# Designing an antibody Fv against a Mobiluncus Fic family protein

The target, a Fic family protein from Mobiluncus: MLLIRLGGHDPSPPQVTTQVERLLEKLKAGQELSAKELIDSLRLASCAYFRKAYMVPALESGLIGMTIPDKPQS

The starting heavy and light chains, each numbered sequentially: VH: EVQLLESGGGLVQPGGSLRLSCAASGFTISDRRMAWVRQAPGKGLEWVSRILGSVDLTHYADSVKGRFTISRDNSKNTLYLQMNSLRAEDTAVYYCAGEEYIPVPGDDPDSYKYEVHWGQGTLVTVSS VL: DIQMTQSPSSLSASVGDRVTITCRASQSVYSNLAWYQQKPGKAPKLLIYKASNLQTGVPSRFSGSGSGTEFSLTISGLQPDDFATYYCQQYFRPPYTFGQGTKVEIK

All structures and effects described here come from computation, not from experiment.

## Heavy Y112N

Q: My colleague thinks heavy Y112N is predicted to bind more poorly than its parent, the starting design. Is that true?

A: Yes, the prediction agrees. Heavy Tyr112 only grazes target Arg22, yet with asparagine the complex cannot be modelled reliably. So faint a contact hardly explains this; perhaps the ring supports the heavy CDR3 loop. The parent stays.

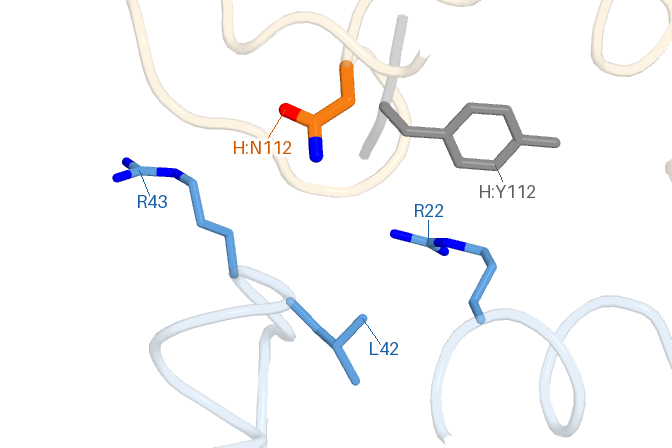
Heavy Y112N laid onto the parent's pose near target Arg22, Leu42 and Arg43, with the old side chain gray, the new orange and target residues blue. In every panel, a dashed line is a polar contact in that particular model; the discussion ignores those that don't recur across predictions.

## Light N32I, Y91H and F92L

Q: Could light N32I, Y91H and F92L cost the binder some grip?

A: No, the predicted grip stays about the same. Light Ile32 loses asparagine's hydrogen bond to target Gln19, while light Tyr96 gains one to target Thr18. Light positions 91 and 92 still bond to Thr18 through their backbones, which may explain their tolerance of new side chains. The parent is kept.

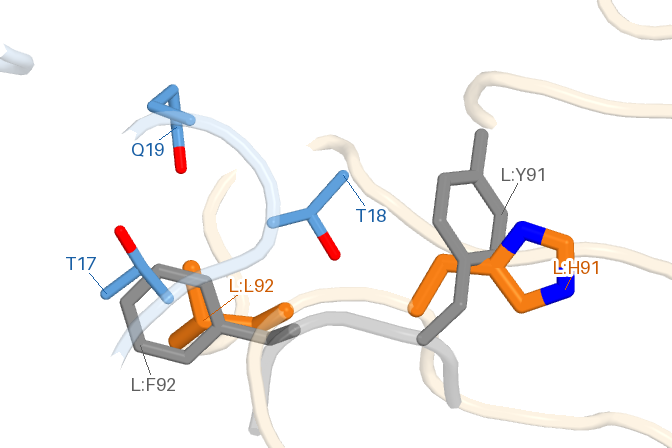
Light F92L and Y91H beside target Thr17, Thr18 and Gln19.

## Heavy L57I

Q: Is heavy L57I predicted to be better, worse or a tie?

A: A tie. Heavy Leu57 rests against target Pro13 and Leu63, while isoleucine, equally hydrophobic but branched differently, keeps only Pro13. The Leu63 contact seems to matter little, and leucine stays.

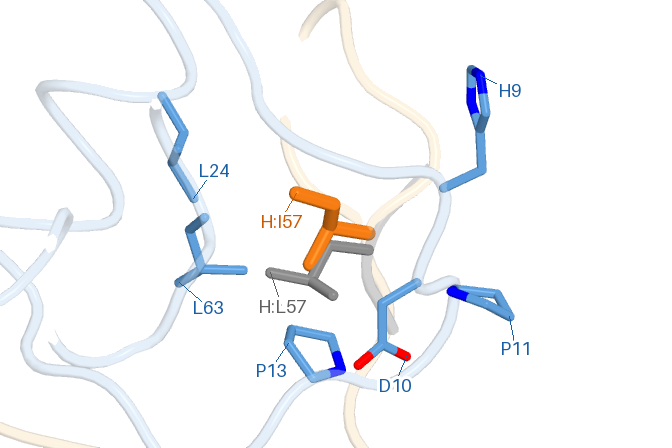
Heavy L57I among target residues including Pro13, Leu24 and Leu63.

## Heavy D110E

Q: Where does heavy D110E belong: stronger binder, weaker binder or no change?

A: Stronger binder, as modelled. In heavy CDR3, Asp110 forms a salt bridge with target Arg22, touches Leu44 and hydrogen-bonds to Tyr49 and Tyr54. Glutamate keeps the tyrosine bonds and reaches target Gln19, giving up Arg22 and Leu44. Its extra length may help in this setting, though contacts also shift elsewhere, with heavy Arg33 gaining a bond to target Thr18. This design becomes the parent.

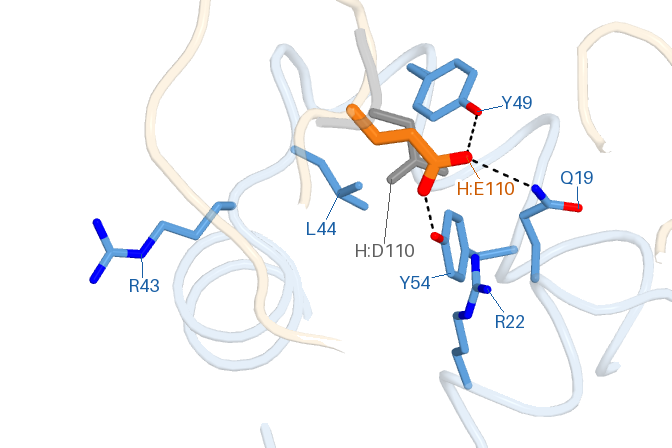
Heavy D110E with target Gln19, Arg22, Leu44, Tyr49 and Tyr54.

## Heavy L57F, light F92W and Y96H

Q: Are heavy L57F, light F92W and light Y96H bad news for binding?

A: Yes, the prediction is bad news. Heavy Phe57 trades target Leu63 for Pro13 and Leu24, and the larger light Trp92 spreads from target Thr17 onto Thr18 and Gln19. Light His96, however, loses tyrosine's hydrogen bond and packing with target Glu21. That may outweigh the added contact, but no replacement is isolated, and none is kept.

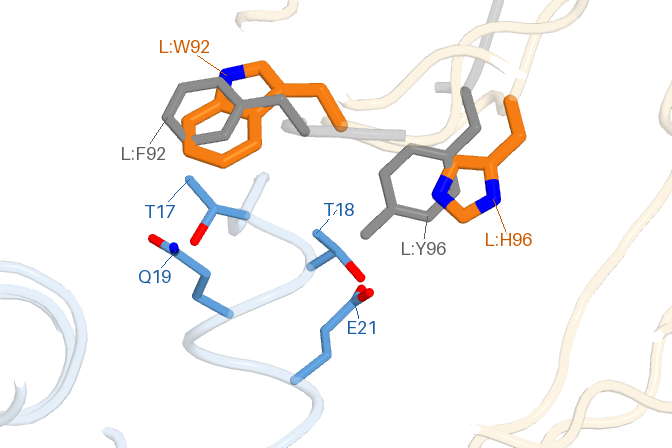
Light F92W and Y96H near target Thr17, Thr18, Gln19 and Glu21.

## Heavy Y101D and E110D

Q: Briefly, what is the expected effect of heavy Y101D with E110D?

A: They are expected to diminish binding. Both aspartates form salt bridges with target Arg22, against which heavy Tyr101 previously lay. Meanwhile heavy position 110 loses target Gln19, and heavy Arg33 loses target Thr18 and Glu21. The new charge pairs apparently fail to compensate, and the parent stands.

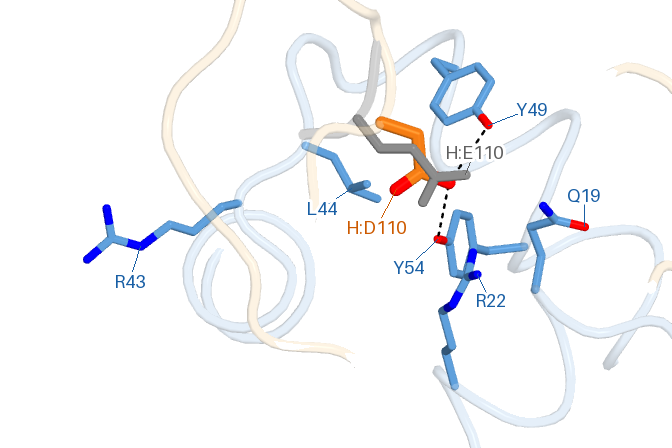
Heavy E110D with target Gln19, Arg22, Tyr49 and Tyr54.

## Heavy L52R, light R93L and P94H

Q: Is my colleague right that heavy L52R with light R93L and P94H is predicted to bind more poorly?

A: Yes, far more poorly. Heavy Leu52, in CDR2, nestles against target Glu21, Leu24 and Glu25. Arginine pairs with Glu21 but abandons the other two, and heavy Gly53 loses its backbone bond to Glu25. Light Leu93 adds contact with target Gln15, and light His94 bonds to target Glu21. Disrupted packing around heavy CDR2 is a plausible cause. The parent remains.

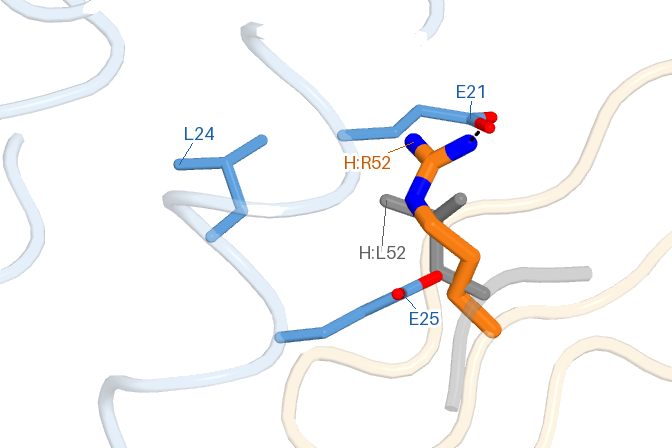
Heavy L52R against target Glu21, Leu24 and Glu25.

## Light Y96L

Q: Could light Y96L loosen the binder's grip?

A: Yes, the modelled grip loosens. Light Tyr96, in CDR3, lies against target Glu21 and hydrogen-bonds to it, whereas leucine makes no lasting target contact. As with histidine earlier, the carboxylate loses a partner, suggesting that this position needs a donor able to reach it. Tyrosine stays.

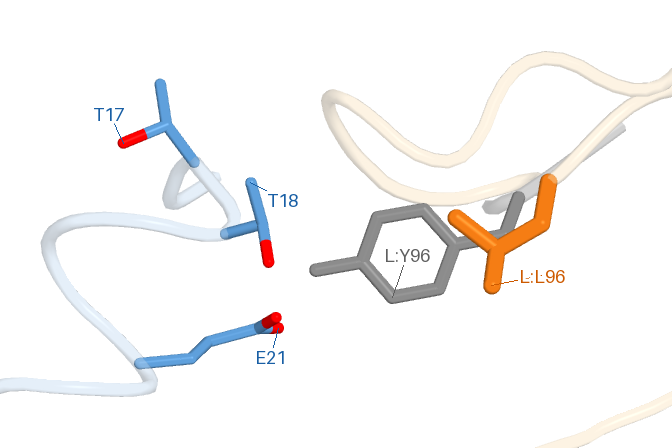
Light Y96L near target Thr17, Thr18 and Glu21.

## Heavy Y101D and light R93Y

Q: How would you tag heavy Y101D with light R93Y: better, worse or tie?

A: Worse, by prediction. Light Tyr93 covers target Gln15, Val16 and Thr17, where arginine met only Thr17. Heavy Asp101 again pairs with target Arg22, and heavy Arg33 again loses target Thr18 and Glu21. The repetition casts suspicion on Y101D, although it is never tested alone. The parent is unchanged.

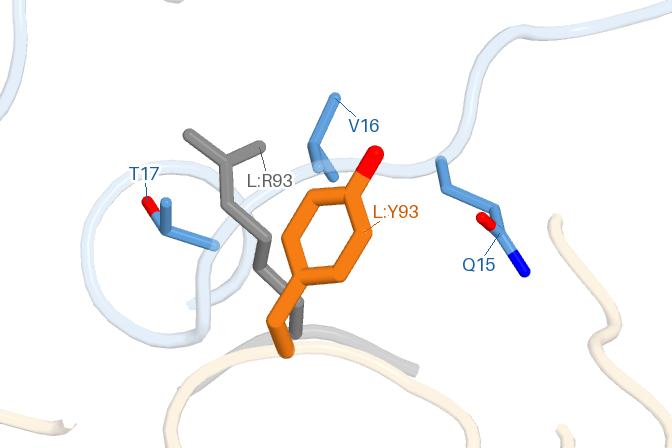
Light R93Y along target Gln15, Val16 and Thr17.

## Heavy L52R and Y101R

Q: Do heavy L52R and Y101R give a stronger binder, a weaker one or no change?

A: A much weaker predicted binder, with no trustworthy pose. Heavy Leu52's fit against target Leu24 may again be spoiled, and heavy Arg101 would put positive charge beside target Arg22. Either could contribute, and both are dropped.

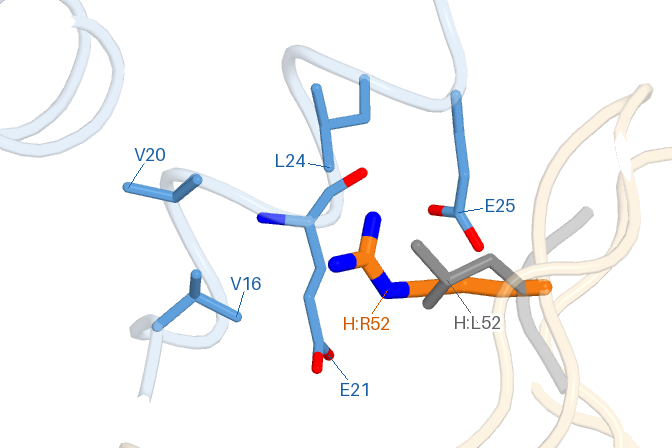
Heavy L52R laid onto the parent's pose near target Glu21, Leu24 and Glu25.

## Heavy P109L, light Y91L and Y96K

Q: May I ask whether heavy P109L, light Y91L and light Y96K are bad news?

A: No, they are predicted to be good news. Light Lys96 replaces tyrosine's hydrogen bond to target Glu21 with a salt bridge. Heavy Leu109 keeps proline's backbone bond to target Ala45 and contact with Tyr49, while heavy Ser111 gains a backbone bond to target Arg43. Light Leu91 loses its bond to target Thr18. Charge pairing or a resettled heavy CDR3 could explain the gain. All three enter the new parent.

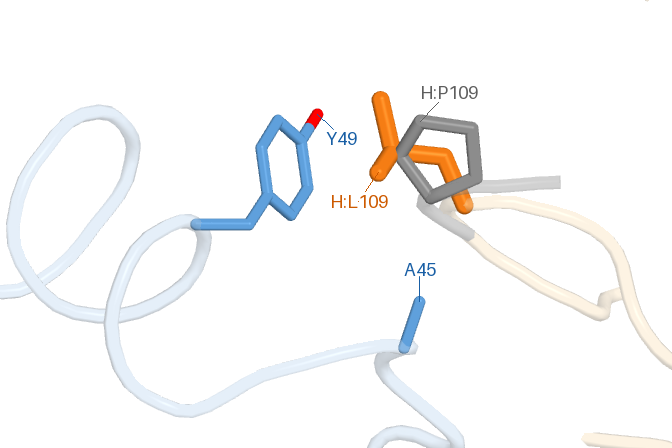
Heavy P109L beside target Ala45 and Tyr49.

## Heavy G53A and light R93Y

Q: For my report, what should I expect from heavy G53A with light R93Y?

A: They are expected to enhance binding. Heavy Ala53 keeps glycine's backbone bond to target Glu25 and adds packing there with its methyl group. Light Tyr93 settles on target Gln15, which arginine only brushes in this parent. A snugger fit at either site may be responsible, and both are carried forward.

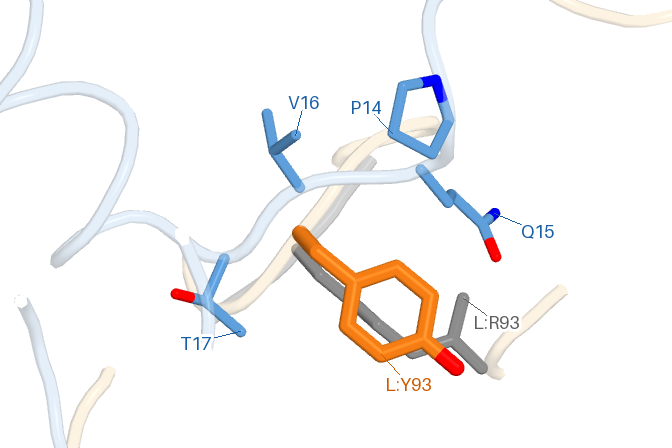
Light R93Y beside target Pro14, Gln15, Val16 and Thr17.

## Heavy R50A, T58N and D108P

Q: My colleague expects poorer binding from heavy R50A, T58N and D108P. Do you agree?

A: Yes, predicted binding is far poorer, and no dependable pose emerges. Alanine cannot replace heavy Arg50's salt bridge to target Glu21. Heavy Thr58 and Asp108 have little target contact to lose, so the bridge is the natural suspect, though proline could also distort CDR3. The parent is retained.

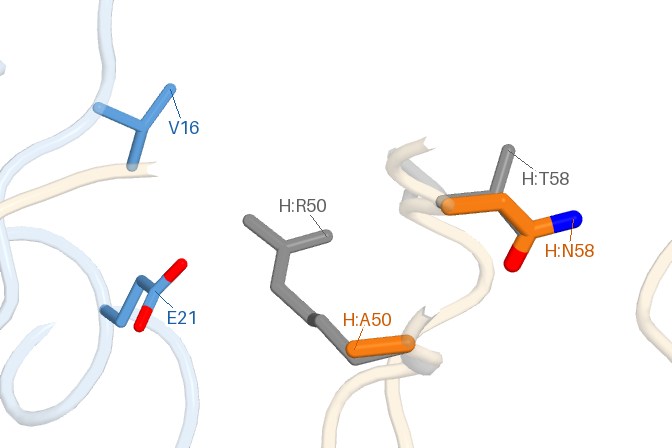
Heavy R50A and T58N with target Val16 and Glu21.

## Heavy V55A, light N32S and Y93R

Q: Might heavy V55A, light N32S and light Y93R cost some grip?

A: Yes, the predicted grip loosens greatly, leaving the pose uncertain. In the parent, heavy Val55 touches target Leu6, light Tyr93 rests on target Gln15, and light Asn32 only skims the target. Lost packing may contribute, but these modest contacts do not fully explain so large a drop. None is kept.

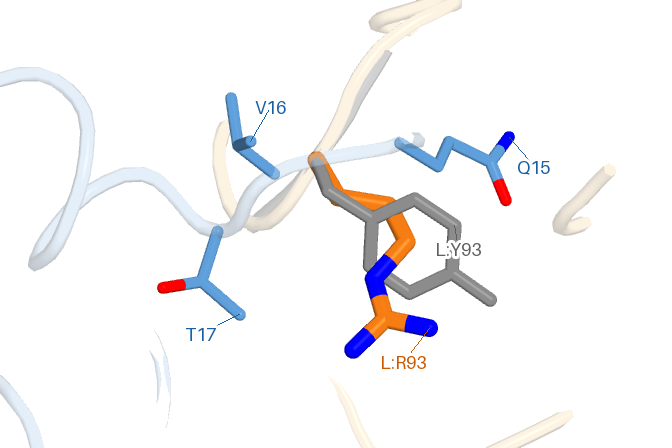
Light Y93R laid onto the parent's pose by target Gln15, Val16 and Thr17.

## Heavy E110D

Q: Better, worse or tie for heavy E110D?

A: A predicted tie. In this parent, heavy Glu110 also pairs with target Arg22. Aspartate keeps that bridge and the bonds to target Tyr49 and Tyr54, losing Gln19 and Leu44. Glutamate's earlier advantage therefore seems to depend on its surroundings. It stays.

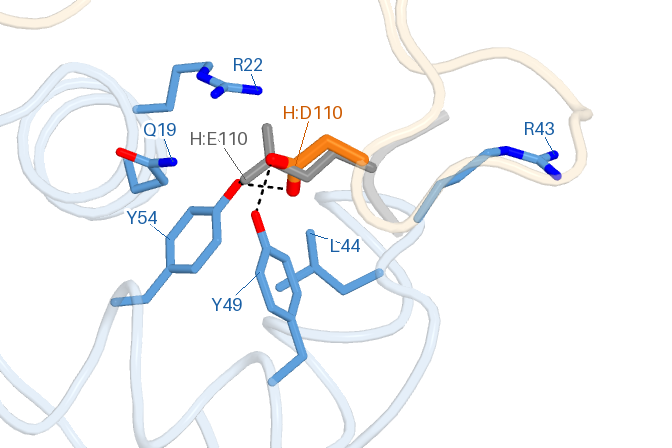
Heavy E110D among target Gln19, Arg22, Leu44, Tyr49 and Tyr54.

## Heavy R33Y, P103L and L109H

Q: Which bin takes heavy R33Y, P103L and L109H: stronger, weaker or no change?

A: Much weaker, as computed, with no reliable pose. Heavy Arg33, in CDR1, forms salt bridges with target Glu21 and Glu25, which neutral tyrosine cannot do. Heavy Pro103 and Leu109 lie against target Arg43 and Tyr49 respectively, so replacing them may add to the loss. The parent stays.

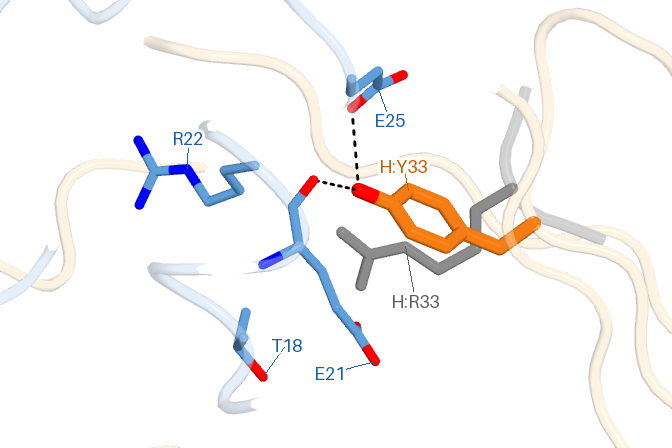
Heavy R33Y near target Thr18, Glu21, Arg22 and Glu25.

## The resulting design

The best design carries heavy G53A, P109L and D110E with light Y91L, R93Y and Y96K. It is predicted to bind far better than the start, with moderate confidence in the modelled interface.

Its sequences: VH: EVQLLESGGGLVQPGGSLRLSCAASGFTISDRRMAWVRQAPGKGLEWVSRILASVDLTHYADSVKGRFTISRDNSKNTLYLQMNSLRAEDTAVYYCAGEEYIPVPGDDLESYKYEVHWGQGTLVTVSS VL: DIQMTQSPSSLSASVGDRVTITCRASQSVYSNLAWYQQKPGKAPKLLIYKASNLQTGVPSRFSGSGSGTEFSLTISGLQPDDFATYYCQQLFYPPKTFGQGTKVEIK

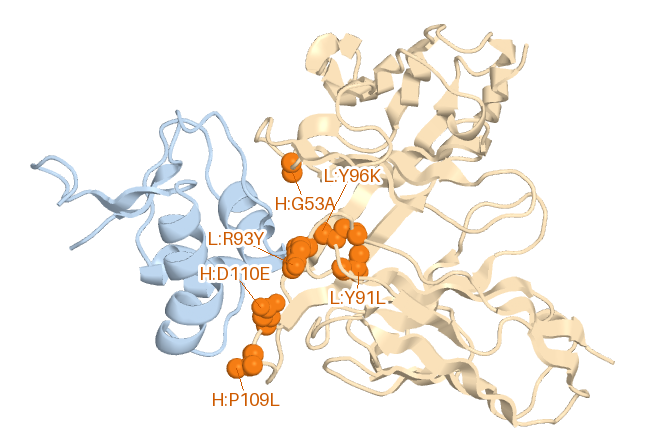
The whole final complex, with the target pale blue, the binder pale orange and side chains that differ from the start as orange spheres.

## What this target wants

The predictions favor positive charge around the target's helical Glu21 and Glu25, supplied by heavy Arg33, heavy Arg50 and light Lys96. Beside these, they favor hydrophobic packing from heavy Leu52 and Ala53. Heavy position 110 suits either acid, facing target Arg22, Tyr49 and Tyr54. Tyrosines at heavy 101 and 112 cover Arg22, and light Tyr93 meets target Gln15. Backbone bonds from light 92 and heavy 109 survive changes of side chain.

The predictions disfavor leucine at light 96 and asparagine at heavy 112. Less certainly, since these replacements come only in combinations, they argue against removing heavy Arg33 or Arg50, putting arginine at heavy 52, or putting aspartate or arginine at heavy 101. A new salt bridge does not guarantee a predicted gain when neighboring contacts are lost.